# Designing a minibinder against a methionine-centred site on an Lrp/AsnC regulator

A methionine on one of the target's helices was the landmark of this site, with a serine and a lysine close by and hydrophobic strand residues alongside. The target was an Lrp/AsnC family transcriptional regulator from Sphingorhabdus sp., and its partner was an 88-residue minibinder. Every structure and every effect on binding described here came from computation rather than experiment.

Target sequence: MDQLDDFDRAILTIIQEDATLAYADIGERVNLSASATLRRVQRMKENGTIIATRAILEPERVGQLLTILVEVSLENEHAATLEGTKRALIDDPQVLQCYYVTGDADLFVILAMPNMSSYKAFTDCHFLGNANIKKFKTSVVMDCVKRTTAYLL

Starting binder sequence: SEEERKEEAAKQKAEKLFDQANDLLAKLYEKGNSDKVRKVRKAALKLALLLVDAINNPEKVTKEKAEKMAKDVEEIKKSYDKIDKESN

The two are predicted to dock like this:
Amino acid sequence: MDQLDDFDRAILTIIQEDATLAYADIGERVNLSASATLRRVQRMKENGTIIATRAILEPERVGQLLTILVEVSLENEHAATLEGTKRALIDDPQVLQCYYVTGDADLFVILAMPNMSSYKAFTDCHFLGNANIKKFKTSVVMDCVKRTTAYLL
Amino acid sequence: SEEERKEEAAKQKAEKLFDQANDLLAKLYEKGNSDKVRKVRKAALKLALLLVDAINNPEKVTKEKAEKMAKDVEEIKKSYDKIDKESN
């Protein structure tokens, strides 16, 4: 089983902040050759440590004015019914994140939407027509205080 | 039935108020992020959520609740008009 060493962690710290840097530049910062850096990054992509590289957007600049948090309580969690509910949410591009959680709610859903009409349509599609939804509780984000994808390493 | 007719009327009234709240929200998002604007926008968002619930559950909408929601839309409109007048 591959474990992360201090070089791996230093590389990941840099890449989490700027994935556009050349391997030679990363290597210089962490005291590795470009080729050693490349091998380590390729290994971490291959073994699933690095799963994707993506641009991070400002939602309001692309018309996504609302970030909405929905706590969903289910009537039952039988495997087939639960999987159907999860699949419907996975397939909706308005869903940014969906978590099956401990606590009073069963699902925690994070949405991006241009307006409240889009939110109402979302509830019509996913909640009103679904007998397994016991209740849902909705909060609209007033201010994004912090949103990061970078882990402390 | 009379019950079904009353529920449909309550739903239609809530839908009209929801459309009004959405129009006000669109305008509020164009007015920036001052504390005054944020306060009114927060009230409008909360009201829009209550209106979605009323549309989805019209049998639970009392006359008092319907009147309060209508009054709240009007108060938000007044608050927006004041913001709009001051920004012009």

The binder presented two helices. From helix 1, F18 lay against that methionine, target M116, and its neighbours S117 and K120. Binder N22 hydrogen-bonded to target S117, and binder Y29 rested on target L65 and L66. From helix 2, L45, A48 and L49 gathered around M116, with the leucines also reaching target V140. Binder K42 met target M142, binder V52 and I55 met target K120, and binder N56 touched target L128.

Each design was made from the best one so far, called the parent sequence.

## Design 1: F18L

With F18L in helix 1, computed binding went down. The phenylalanine had spanned target M116, S117 and K120, whereas leucine reached only M116. Binder L45 also lost target M116, and binder L49 lost target Y119. New contacts made by binder N22 and Y29 did not make up the difference, which suggested that this patch suited a broad, flat ring. The starting design remained the parent sequence.

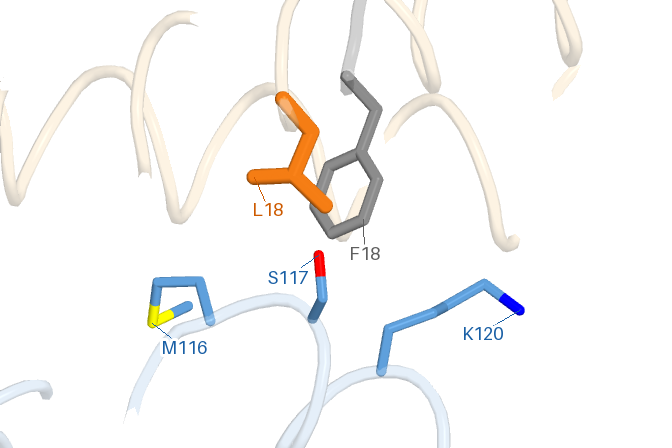
F18L beside target M116, S117 and K120, with the old side chain in gray, the new one in orange and target residues in blue. Only one of the repeated predictions is pictured each time, with dashes for its possible hydrogen bonds; the description keeps to bonds found in a majority of the models.

## Design 2: N22D and K46L

The design carrying N22D in helix 1 and K46L in helix 2 was predicted to bind more tightly. Aspartate kept the hydrogen bond to target S117, added hydrogen bonds to the backbone of M116 and S117, and settled against M116. A carboxylate is a good acceptor for exposed backbone NH groups, so this was the likelier source of the gain, although the substitutions were not tested separately. Position 46 made no lasting target contact as either residue, and binder L45 lost target M142. Both substitutions were carried forward.

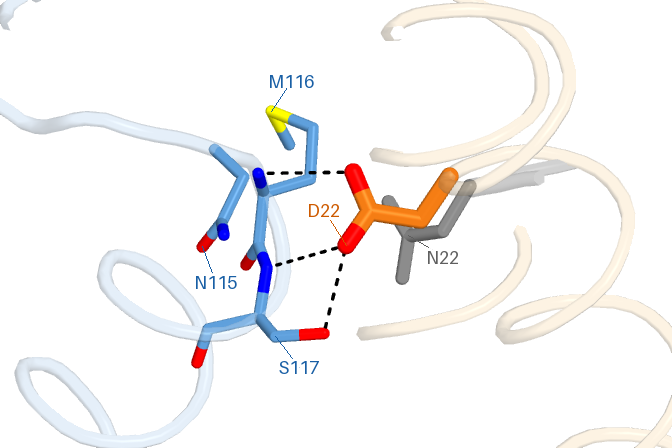
N22D next to target N115, M116 and S117.

## Design 3: L45F

L45F, in helix 2, lowered computed binding. Leucine had touched target M116 and V140, and phenylalanine kept both while adding L66 and M142. The contacts alone did not explain the loss. The rigid ring may have fitted awkwardly between the target's helix and strands, even while touching more of them. L45 stayed.

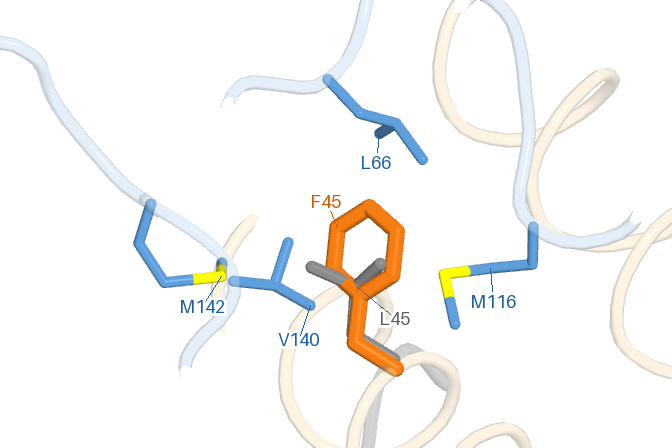
L45F among target L66, M116, V140 and M142.

## Design 4: D22E and L45W

Combining D22E with L45W sent computed binding sharply down. Glutamate preserved the aspartate's hydrogen bonds and also touched target N115. Tryptophan kept target V140 and reached L66 and M142, but gave up M116, while binder Y29 lost its contact with L66. The indole may have crowded that region, and the longer glutamate may have been costlier to hold in place. Their effects could not be separated, and neither was kept.

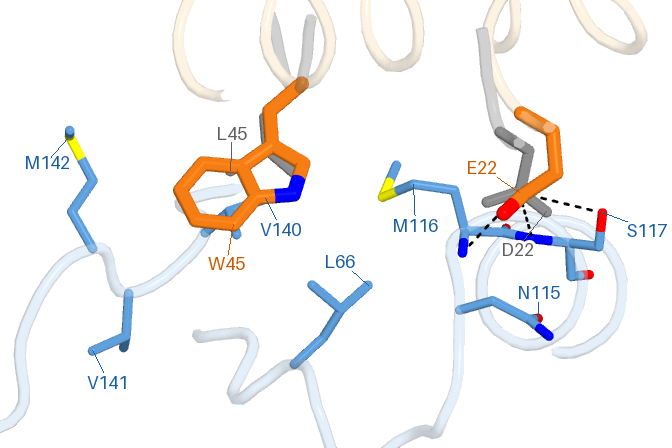
D22E and L45W with target L66, N115, M116, S117, V140 and M142.

## Design 5: I55Y and N56I

I55Y and N56I, neighbours in helix 2, left computed binding about the same. Tyrosine lay against target K120 as isoleucine had, and I56 extended the old L128 contact to target T123 and F136. Binder E15 gained a salt bridge to K120, and binder L25 and V52 picked up M116 and T123, respectively. However, binder D22 lost its backbone hydrogen bonds and its packing against M116. Gains and losses plausibly cancelled, and the parent sequence was retained.

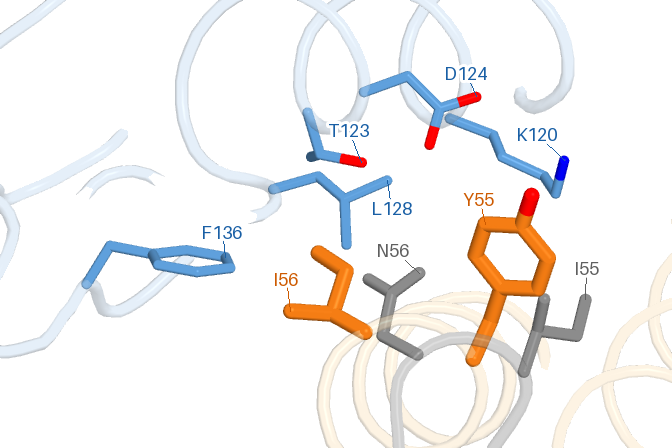
I55Y and N56I near target K120, T123, D124, L128 and F136.

## Design 6: F18W, D22N and I55E

With F18W, D22N and I55E together, the binder was predicted to bind much more weakly. Tryptophan covered the same target residues as phenylalanine, E55 replaced packing against target K120 with a salt bridge, and binder L45 regained target M142. Asparagine at 22 kept only the hydrogen bond to target S117, losing the hold on the backbone. That reversal was a natural suspect after design 2, though the larger ring or the new charge could also have contributed. All three were dropped.

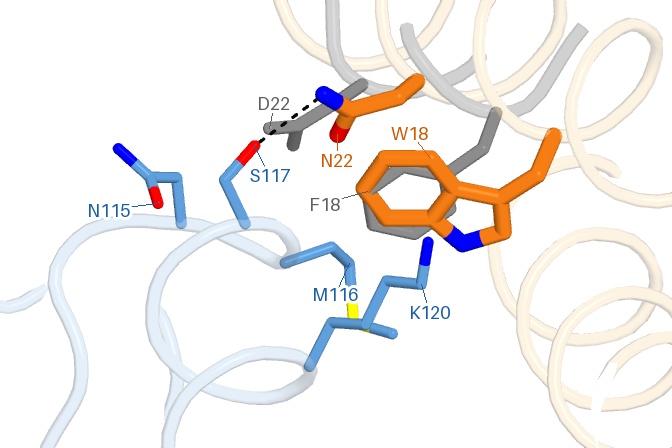
F18W and D22N beside target N115, M116, S117 and K120.

## Design 7: F18I, L25F and L45Y

Computed binding fell steeply with F18I, L25F and L45Y. The binder could not be placed reliably on the target, so there were no new contacts to interpret. In the parent sequence, all three positions bordered target M116, although L25 only grazed it. Removing one ring and adding two others may have spoiled the fit around the methionine. The parent sequence stood.

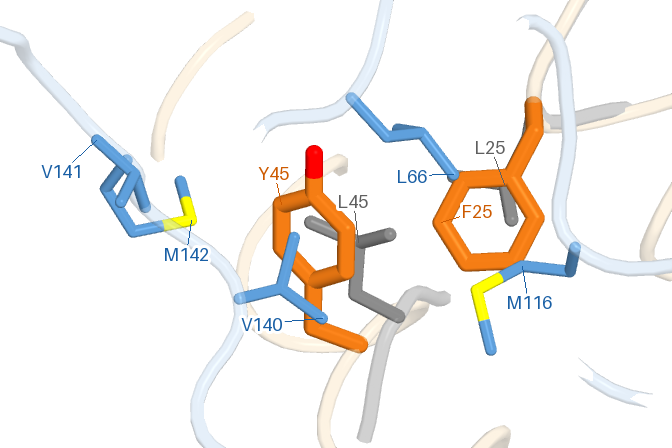
L45Y and L25F, overlaid on the parent's pose, with target L66, M116, V140 and M142.

## Design 8: F18R

The F18R design was predicted to bind more weakly. Arginine still lay along target M116 and S117, and even hydrogen-bonded to S117, but it lost K120, whose positive charge would tend to repel it. Binder D19, D22 and Y29 gained contacts. As with F18L, though, binder L45 lost M116 and binder L49 lost target Y119, hinting that the ring also helped to seat helix 2. F18 was retained.

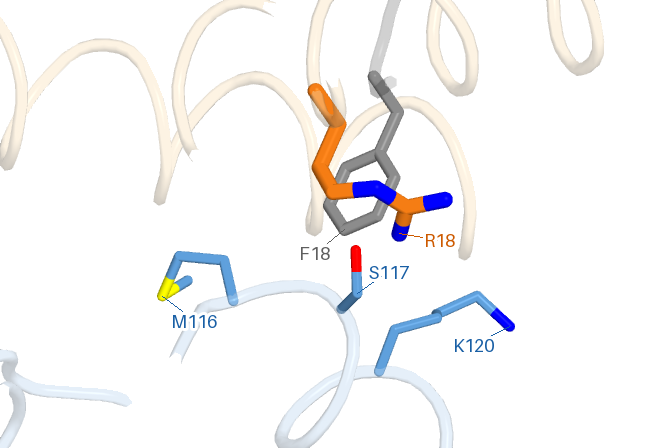
F18R with target M116, S117 and K120.

## Design 9: I55Q

I55Q made no appreciable difference to computed binding. Glutamine rested against target K120 just as isoleucine had, presumably through its methylene groups. This helix 2 position therefore seemed not to need a strongly hydrophobic side chain. The parent sequence kept I55.

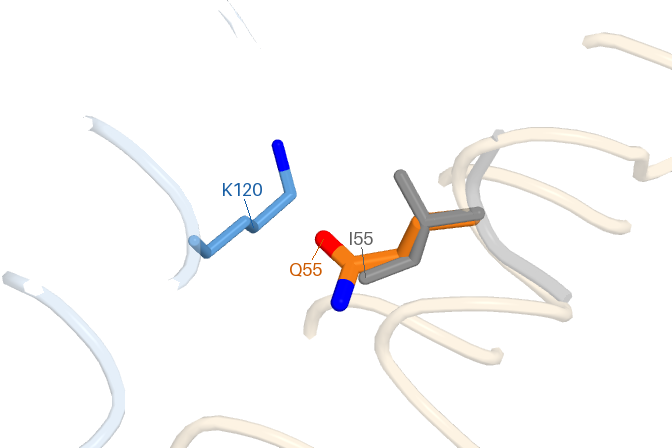
I55Q alongside target K120.

## Design 10: V52I

V52I, in helix 2, raised computed binding. Both valine and isoleucine contacted target K120, and no new partner appeared to account for the gain. Lysine has a long aliphatic stem beneath its charge, and the extra carbon may simply have fitted more snugly against it. I52 joined the parent sequence.

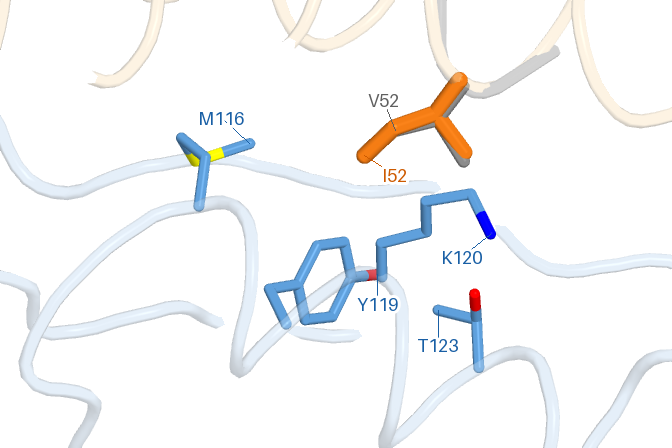
V52I among target M116, Y119, K120 and T123.

## Design 11: L45V and A48R

Pairing L45V with A48R brought a large drop in computed binding. No dependable model of the complex emerged. In the parent sequence, both helix 2 residues had touched target M116, with L45 also on V140. Valine may have been too short to bridge them, while arginine would have put bulk and charge where a methyl group had met the methionine. Neither substitution was kept.

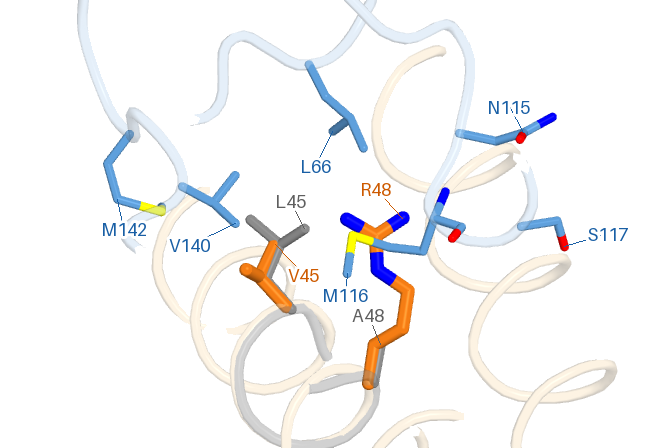
L45V and A48R, superimposed on the parent's pose, near target L66, M116, S117, V140 and M142.

## Design 12: Q20R, D22Y and L45Y

The combination of Q20R, D22Y and L45Y was predicted to bind far more weakly. Its placement on the target was again too uncertain to read. Binder Q20 had made no persistent contact, so suspicion fell on the tyrosines. One removed the carboxylate that had engaged the backbone of target M116 and S117, and the other put a ring where phenylalanine had already fared poorly. The parent sequence was unchanged.

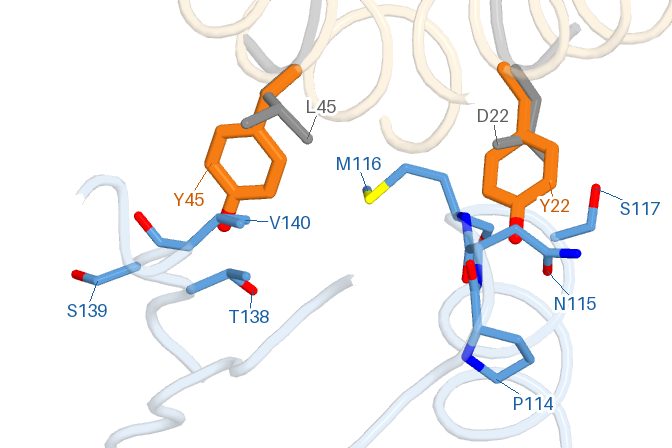
D22Y and L45Y, placed on the parent's pose, with target N115, M116, S117, T138 and V140.

## Design 13: Y29D and A48F

With Y29D in helix 1 and A48F in helix 2, computed binding went down a long way. Tyrosine had covered target L65 and L66, whereas aspartate, short and charged, only brushed L65. F48 still touched target M116, but binder D22 lost its backbone hydrogen bonds and its M116 packing, perhaps because the larger side chain pushed the surfaces apart. Either substitution could have been costly, and both were discarded.

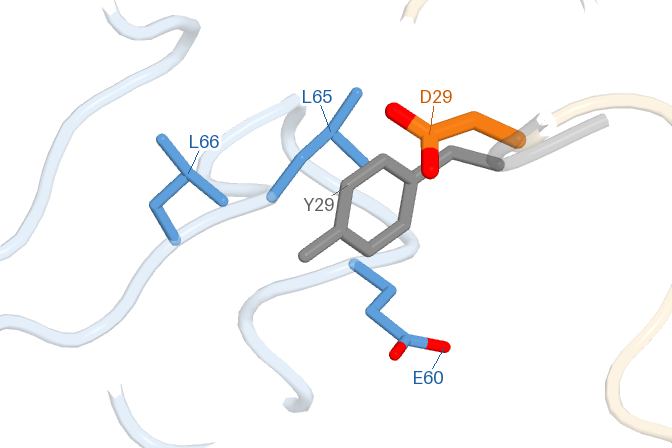
Y29D beside target E60, L65 and L66.

## Design 14: L25I, Y29F and N56Q

Computed binding went up with L25I, Y29F and N56Q. In helix 1, I25 only skimmed target M116, as leucine had, and F29 kept target L65 and L66 without the hydroxyl. In helix 2, glutamine retained target L128 and added hydrogen bonds to T123 and D124, probably thanks to its extra methylene. Binder I52 also gained target Y119. The new hydrogen bonds offered an attractive explanation, but no design isolated them. All three substitutions entered the parent sequence.

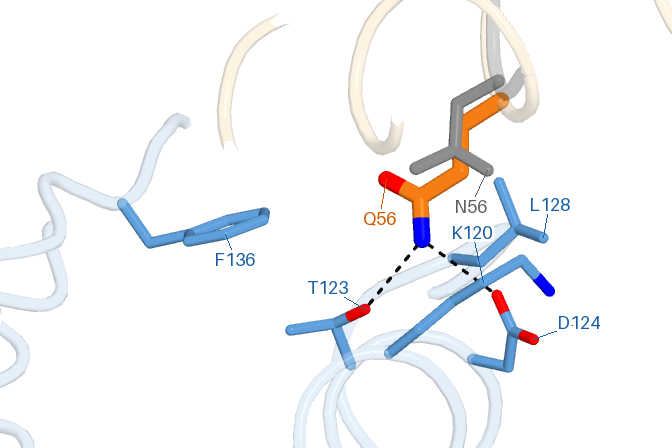
N56Q with target K120, T123, D124, L128 and F136.

## Design 15: F18S

F18S took computed binding down. Serine made no sustained target contact where the ring had covered M116, S117 and K120. Binder D22 lost a hydrogen bond to S117 while gaining target N115, binder I52 traded target Y119 for M116, and binder F29 reached target E60. These shifts apparently could not replace the missing hydrophobic surface, and F18 stayed.

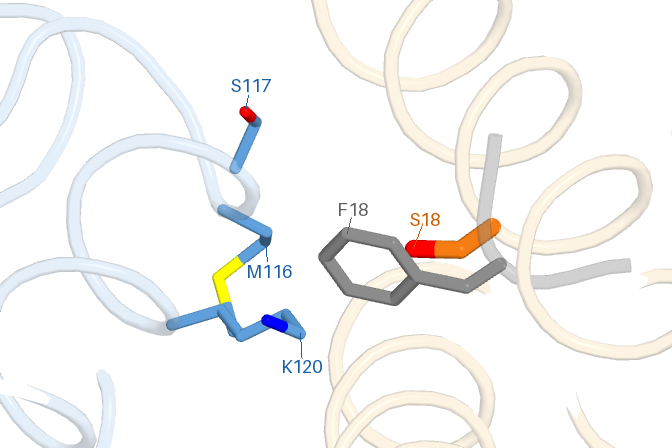
F18S near target M116, S117 and K120.

## The resulting binder and what the target wants

The best design was design 14, carrying N22D, L25I, Y29F, K46L, V52I and N56Q. It was predicted to bind far more tightly than the starting design, and its interface was modelled with confidence.

Final binder sequence: SEEERKEEAAKQKAEKLFDQADDLIAKLFEKGNSDKVRKVRKAALLLALLLIDAIQNPEKVTKEKAEKMAKDVEEIKKSYDKIDKESN

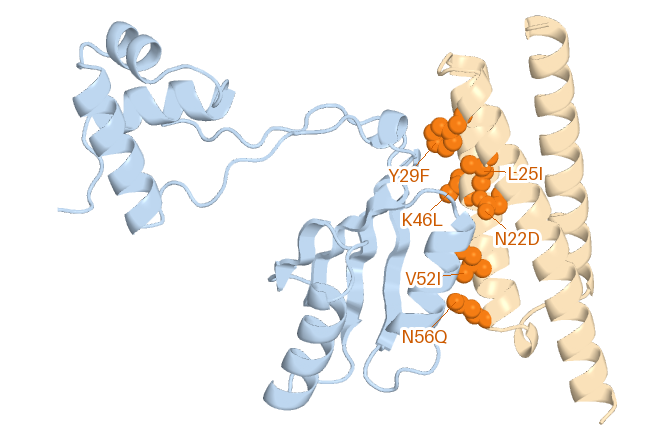
The whole final complex, with the target in pale blue, the binder in pale orange and side chains that differ from the start as orange spheres.

The predictions favored a closely fitted hydrophobic surround for target M116, built from binder F18, L45, A48 and L49, the last of which was never varied. Phenylalanine at 18 outperformed leucine, arginine and serine, and leucine at 45 outperformed phenylalanine. Beside this core, the favored designs used aspartate at 22 to accept hydrogen bonds from the backbone of target M116 and S117.

Farther out, they had an aromatic ring at binder position 29 over target L65 and L66, isoleucine at 52 against target Y119 and K120, and glutamine at 56 reaching target T123 and D124. Binder position 55 appeared more permissive.

The predictions argued against replacing F18 or resizing L45. Bulk at 48, charge at 29 and replacements for D22 also appeared in designs with much weaker computed binding, though only alongside other substitutions. Touching more of the target was not enough, and the favored designs refined the edges of the interface while preserving the fit around the methionine.